Designing a nanobody against a bacterial methylase

The starting design was a nanobody that sat along a strand of its target, a bacterial methylase, with its CDR2 loop reaching toward a neighbouring loop and helix. All structures and binding effects described here were inferred by computation, not observed in an experiment.

Target sequence: MLPPLDLDVTGNWPNDRYDAAFSANTAHIMHLNMVESMFTGVAEVLKRGGRFCLYGPFNYEGRYTSESNAQFDLWLKARDPGSAIRDFEALNTMAEQGGMTLLNDHAMPANNRILVWEKVG

Starting nanobody: DVQLQASGGGSVQAGGSLRLSCVASQNLDIFNVMGWYRQVPGSQRERVALIHRSSTSYAGSVEGRFTISRDNAKNSIYLQMNNLKPEDSAVYYCRANNDGDYWGQGTQVTVSS

Predicted starting complex, target first:
Amino acid sequence: MLPPLDLDVTGNWPNDRYDAAFSANTAHIMHLNMVESMFTGVAEVLKRGGRFCLYGPFNYEGRYTSESNAQFDLWLKARDPGSAIRDFEALNTMAEQGGMTLLNDHAMPANNRILVWEKVG
Amino acid sequence: DVQLQASGGGSVQAGGSLRLSCVASQNLDIFNVMGWYRQVPGSQRERVALIHRSSTSYAGSVEGRFTISRDNAKNSIYLQMNNLKPEDSAVYYCRANNDGDYWGQGTQVTVSS
């Protein structure tokens, strides 16, 4: 497996168009402006019909999905006040603004999930 | 085994309304994303409306005219279609997923000018 590409989400993105993008354990670490930049950048590099897969913990309707996620969120904020488990609804708004529509929301081990969006526009 | 049964299609004049129903053979709580797609012969299916937990989303062409909803007690999702236009004519399919991906058999909507 090739090493990951070093990409600053607030900087320049590749000019190529892609069938898929995958990000794991990023949205709760990066500050919110960086998360917004990631969604914008991914939406621009995906082909129509392309998929964005985002792995991590997420909140729904302002609630944690587990006690372990609630404790993890406290740890995140103690390390960096700009880190937080993100609300699905906010992430989904960012995706829709970039022309991506939610396709799936898969449960994963350790109280994590994979959110899958499809580029439609 | 999951089955989806779509119904409620029919013929209507432009400006009219229809309500589509999709009944699942199982409790809706087993699904993650549910919604409606439509297809005109010779074209790909296109998203019309989705519901996921408390979030809904719509294709731009139907926003403000169509409303997706769910009734867990009846294992059903609905699509209320108001102010119908001839370009809304299509076969409408309901969809629901979890680890699997399930589609109903479709229901025809025909809107005449």

Residues are numbered sequentially along each chain, without an antibody numbering scheme. The target's strand, T101 to H106, met all three binder loops. In CDR1, N32 hydrogen-bonded to the backbone of D105, and V33 lay against L102 and N104. In CDR3, R95 and N97 both bonded to the backbone of L103. CDR2 placed H52 among the target's Y60, F88, L102 and D105, while S54 bonded to E61 and S57 to E96. The binder's L50 and framework residue R47 rested on T101.

1. H52->N/S54->A/S55->Y/D101->E made a much poorer predicted binder than the starting design. No reliable pose emerged. The binder's H52 had filled a largely hydrophobic site while bonding to the target's D105, and asparagine offers less surface for that job. Alanine also lacks the hydroxyl that S54 could offer to E61. Either loss could have mattered, but the four substitutions could not be separated.

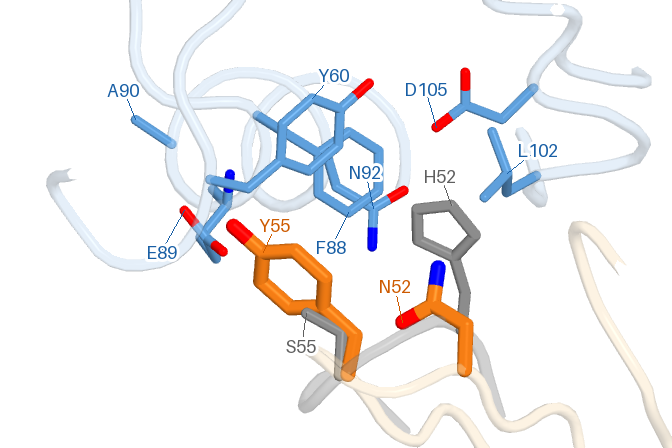
H52->N and S55->Y laid onto the earlier pose near Y60, F88, L102 and D105, with old side chains gray, new ones orange and target residues blue. Here and below, any dashes link polar atoms that lie close in one sampled model; the text goes by what most predictions agree on, which may be fewer bonds.

2. N32->W/S57->H was predicted to bind far more weakly, and the model could not place it with confidence. Two small hydrogen-bonding residues had become rings: N32 had bonded to the target's D105 backbone and S57 to E96. The extra bulk may have been hard to fit.

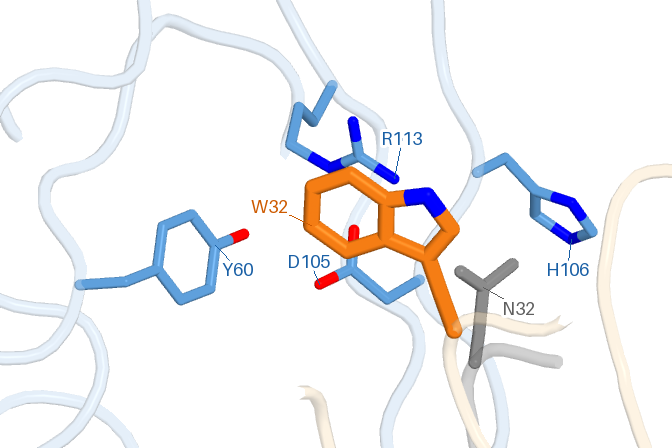
N32->W beside the target's Y60, D105, H106 and R113.

3. With H52->L/R53->W/S57->N/N98->H, the nanobody was much less likely to bind, by the model. Its position on the target became uncertain. Leucine could suit the target's F88 and L102, but it cannot replace histidine's hydrogen bond to D105. Removing the binder's R53, which lay on Y60, took a positive charge away from the target's R113, yet any relief was not enough to rescue the combination.

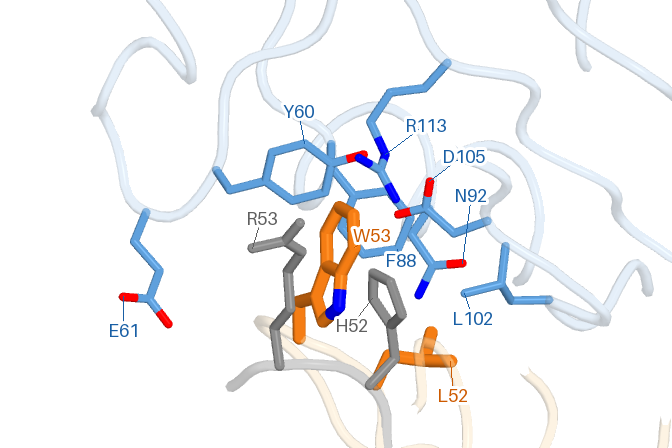
H52->L and R53->W laid onto the earlier pose, near the target's Y60, F88, L102, D105 and R113.

4. S55->Y/N97->Q gave a better predicted binder and became the current lead. The binder's S55 had only grazed F88 and E89, whereas the longer tyrosine lay against N92 and hydrogen-bonded to both N92 and E96 on the target's helix. Q97 stayed against N104, trading asparagine's bonds to the L103 backbone and N104 for bonds to the D105 backbone and H106. The new reach to the helix is a plausible source of the gain, though neither substitution was tried alone.

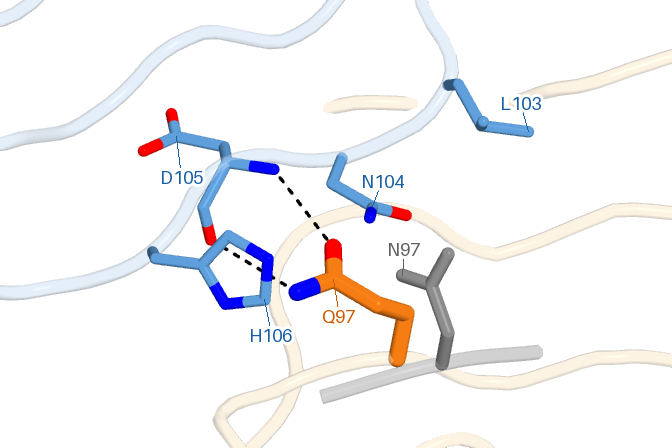
N97->Q beside the target's L103, N104, D105 and H106.

5. V33->I/N98->G was predicted to diminish binding relative to the current lead. Isoleucine kept valine's contacts with the target's L102 and N104 and also reached D105, but the binder's H52 lost its packing against D105. G98 only brushed H106, to which N98 had made a backbone hydrogen bond. The larger residue at 33 may have disturbed the fit around H52.

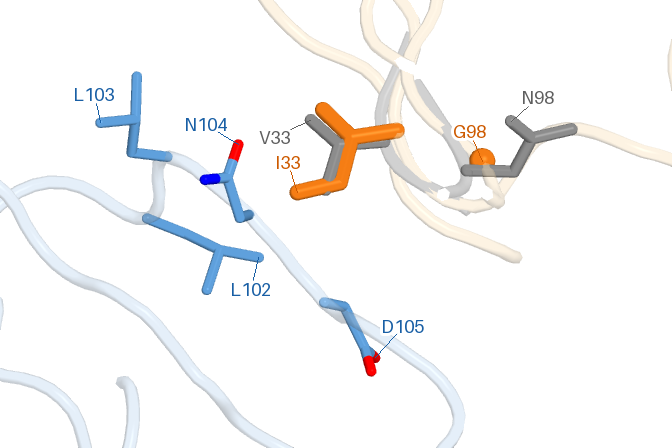
V33->I and N98->G with the target's L102 through D105.

6. S54->R/Y55->W made a far poorer predicted binder, with no dependable pose. The binder's S54 had held the target's E61 through hydrogen bonds, one involving backbone, a close arrangement that a long arginine may not reproduce. Tryptophan kept an aromatic ring at 55 but lacked the hydroxyl with which tyrosine could bond to N92 and E96.

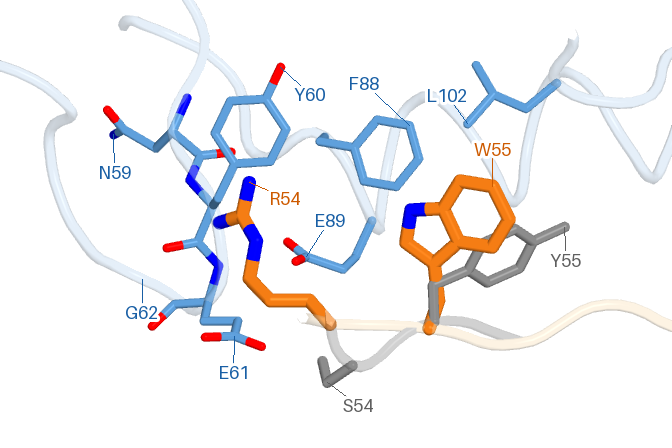
S54->R and Y55->W laid onto the earlier pose, near the target's Y60, E61, F88 and E89.

7. R53->I/Y55->E/R95->F/N98->H was predicted to bind much more weakly. The model found no convincing placement. Glutamate at 55 would bring a negative charge toward the target's E96, and phenylalanine could not make the side-chain hydrogen bonds available to R95, which had engaged the L103 backbone and N104. The contacts of R53 with Y60 and N98 with H106 were also at stake, so the cause remained open.

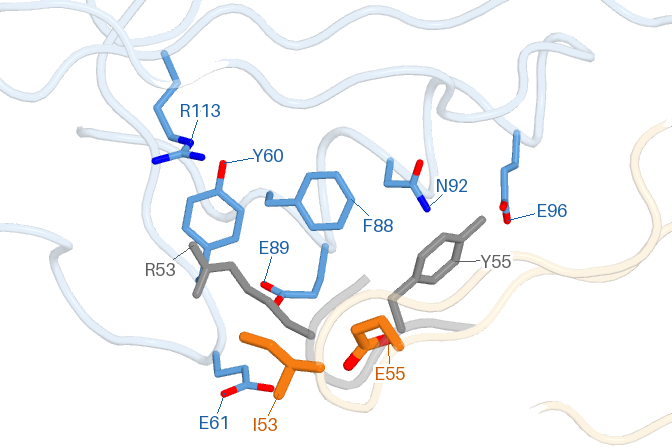
Y55->E and R53->I laid onto the earlier pose, near the target's Y60, E61, N92 and E96.

8. The model rated L50->F/S57->N/R95->Y/D99->E far less likely to bind, and left its pose unresolved. The binder's S57 and D99 had been marginal contacts in the current lead, but L50 lay against the target's L102 and R95 bonded to the strand beside it. Two aromatic rings there may have crowded the strand.

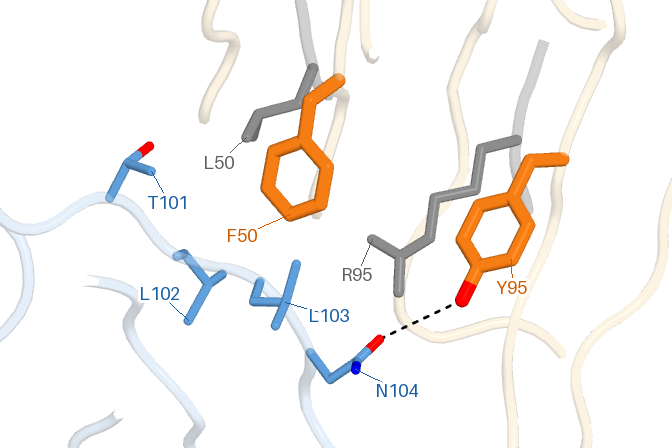
L50->F and R95->Y beside the target's T101 through N104.

9. L50->D/R95->W was predicted to diminish binding sharply, again without a trustworthy pose. Aspartate put a charge where leucine had met the target's hydrophobic L102, and tryptophan replaced a flexible hydrogen-bond donor with a rigid ring. All three aromatic replacements for R95 had fared badly, though always alongside other substitutions.

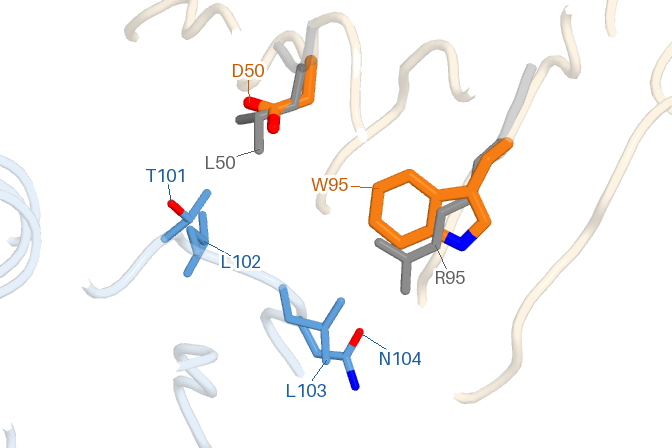
L50->D and R95->W laid onto the earlier pose, beside the target's T101 through N104.

10. I30->G/S57->K/Q97->N/N98->G was predicted to bind much more tightly and became the current lead, retaining Y55. Where S57 had hardly reached the target, lysine formed a salt bridge with E96 and lay along T101, a good use of its long chain and positive tip. The restored N97 bonded to the L103 backbone and N104, and G98 made a backbone hydrogen bond to N104 in place of the one to H106. Position 30 made no lasting contact before or after, yet CDR1 changed its grip: F31 settled against the target's Y60, D105 and R113, while N32 let go of D105 and R113. Glycine's flexibility may have allowed that shift. No substitution could take sole credit, and N98->G had also appeared in variant 5, so its effect may depend on its neighbours.

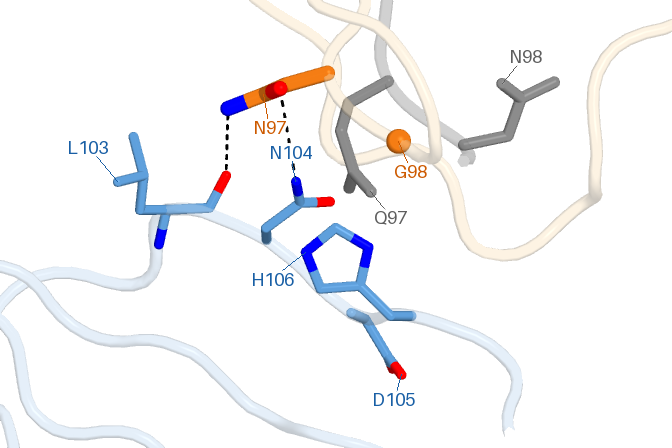
Q97->N and N98->G beside the target's L103 through H106.

11. F31->S/L50->F/Y55->E/D99->L yielded a much poorer predicted binder than the current lead. It could not be positioned reliably. Serine removed the ring that had covered the target's Y60, D105 and R113, and glutamate again put a like charge near E96. These seem likelier causes than the changes at L50 and D99, which had only skimmed the target.

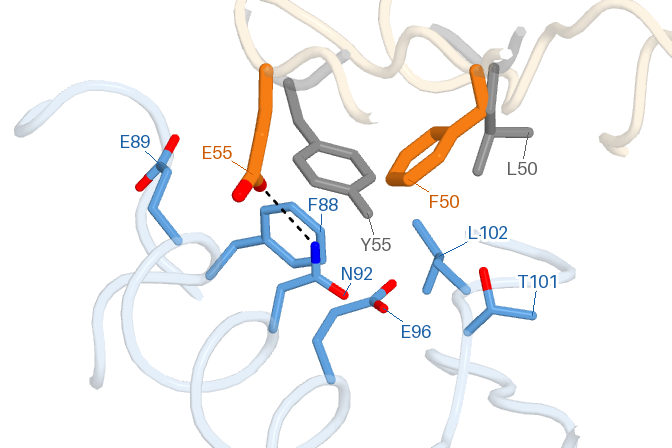
Y55->E and L50->F near the target's N92, E96, T101 and L102.

12. F31->D/V33->Y was far less likely to bind, by the model, and had no settled pose. Aspartate might pair with the target's R113, but it would also approach D105 and give up the aromatic contact with Y60. The binder's V33 had nestled against L102, L103 and N104, where tyrosine may have been too large.

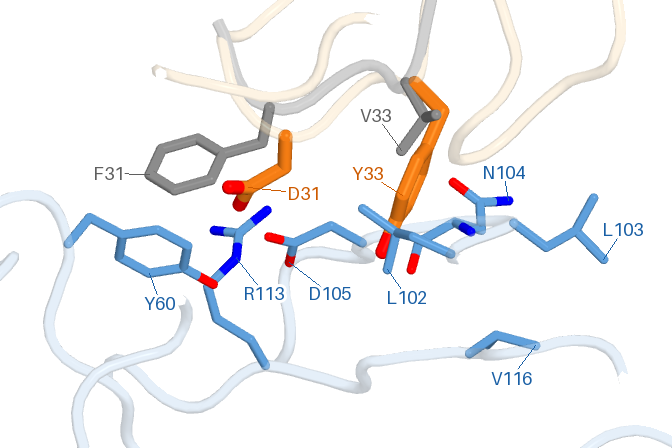
V33->Y and F31->D laid onto the earlier pose, near the target's Y60, L102 through D105, and R113.

13. Predicted binding fell steeply with F31->L/V33->L/Y55->G/N97->S. No clear pose remained. Although both leucines preserved hydrophobic character, they changed the shapes presented to the target's Y60 and L102. Glycine removed the side chain that had reached N92 and E96, and serine was probably too short to copy the bonds of N97 to the strand.

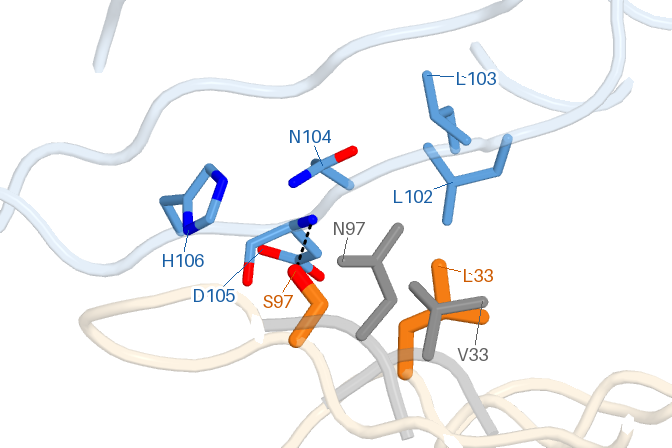
V33->L and N97->S beside the target's L102 through H106.

14. F31->L/Y55->R was predicted to bind far more weakly. Here the contacts could be read: leucine made no steady contact with the patch F31 had covered, and arginine formed a salt bridge with the target's E96 but lost tyrosine's packing on N92 and E96. The binder's S54 also lost its backbone hydrogen bond with E61, and K57 came away from T101. A new charge pair apparently did not make up for the lost fit.

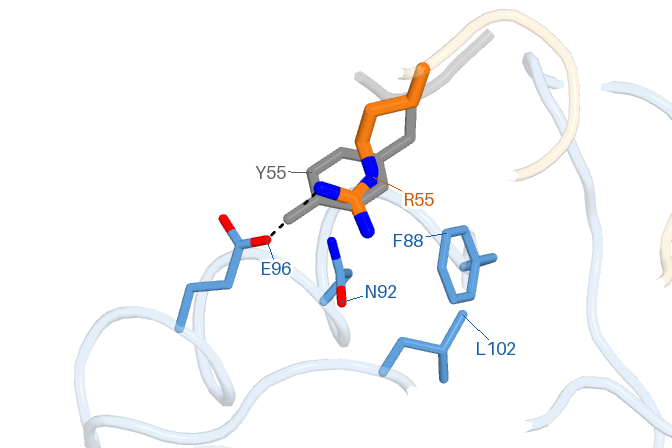
Y55->R near the target's F88, N92, E96 and L102.

15. D29->S/S54->R/K57->S/G100->N was a much poorer predicted binder. Positions 29 and 100 stayed clear of the target. R54 made a salt bridge with the target's E61 in place of serine's hydrogen bonds. S57 still bonded to E96, but lysine's salt bridge and its contact with T101 were gone. The two CDR2 substitutions were the likelier causes, in unknown proportion.

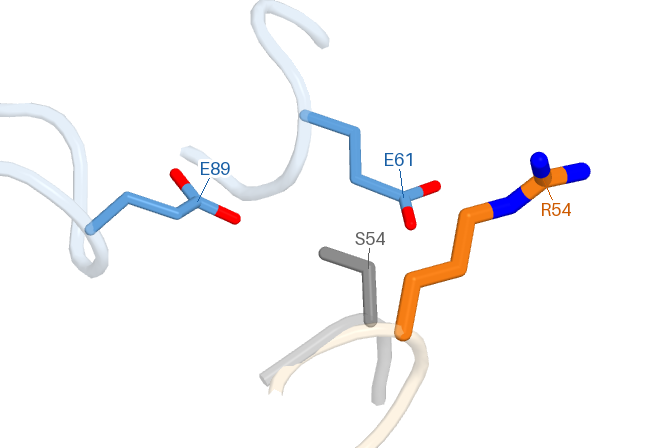
S54->R beside the target's E61 and E89.

16. V33->I/R53->K/Y55->R/G98->Y was predicted to diminish binding greatly. I33 touched the same target residues as valine. K53 stayed on Y60 but lost the salt bridge that R53 made with E61 in the current lead. As in variant 14, R55 paired with E96 while K57 left T101, suggesting that the two positive side chains competed for one glutamate. Y98 moved its backbone hydrogen bond from N104 to H106, and the binder's N97 lost its bond to the L103 backbone.

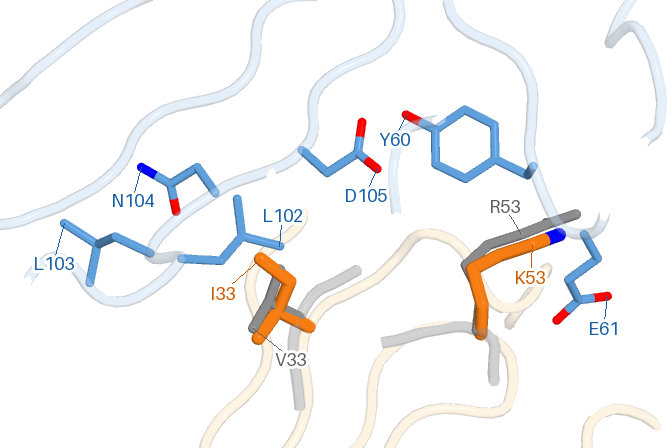
V33->I and R53->K near the target's Y60, E61 and L102 through D105.

The best design was variant 10, a far better predicted binder than the start, with a confidently modelled interface. It carried I30->G/S55->Y/S57->K/N98->G, position 97 having returned to asparagine.

Its sequence: DVQLQASGGGSVQAGGSLRLSCVASQNLDGFNVMGWYRQVPGSQRERVALIHRSYTKYAGSVEGRFTISRDNAKNSIYLQMNNLKPEDSAVYYCRANGDGDYWGQGTQVTVSS

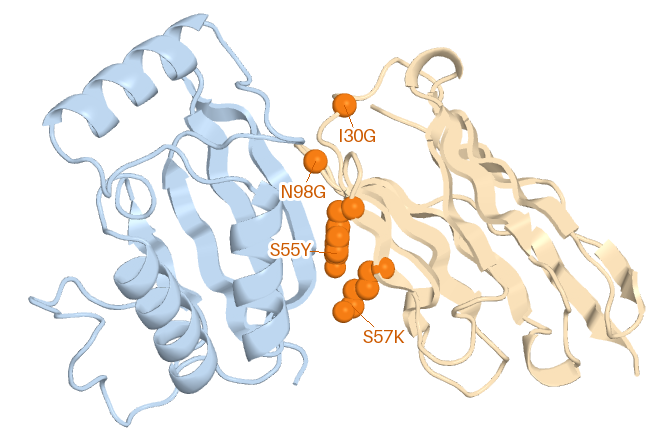
The final complex, with the target pale blue, the binder pale orange and side chains that differ from the start as orange spheres.

Because substitutions always came in groups, preferences at single positions are inferences. Along the target's strand, the predictions favored a compact hydrophobic V33 against L102 to N104, with N97 and the backbone of G98 supplying hydrogen bonds and R47 resting on T101. Beside the strand, they favored an aromatic F31 over Y60, D105 and R113, and H52, which could both lie against F88 and L102 and bond to D105.

The target's two glutamates called for specific partners. E61 was best served in the model by the binder's R53 and a small, polar S54. E96 was best served by tyrosine at 55, which also covered N92, and lysine at 57. The predictions argued against either charge at 55, larger residues at 33, aromatic rings at 50 or 95, and giving up the rings at 31 or 52. Above all, they did not favor gaining a salt bridge at the cost of close packing and existing hydrogen bonds.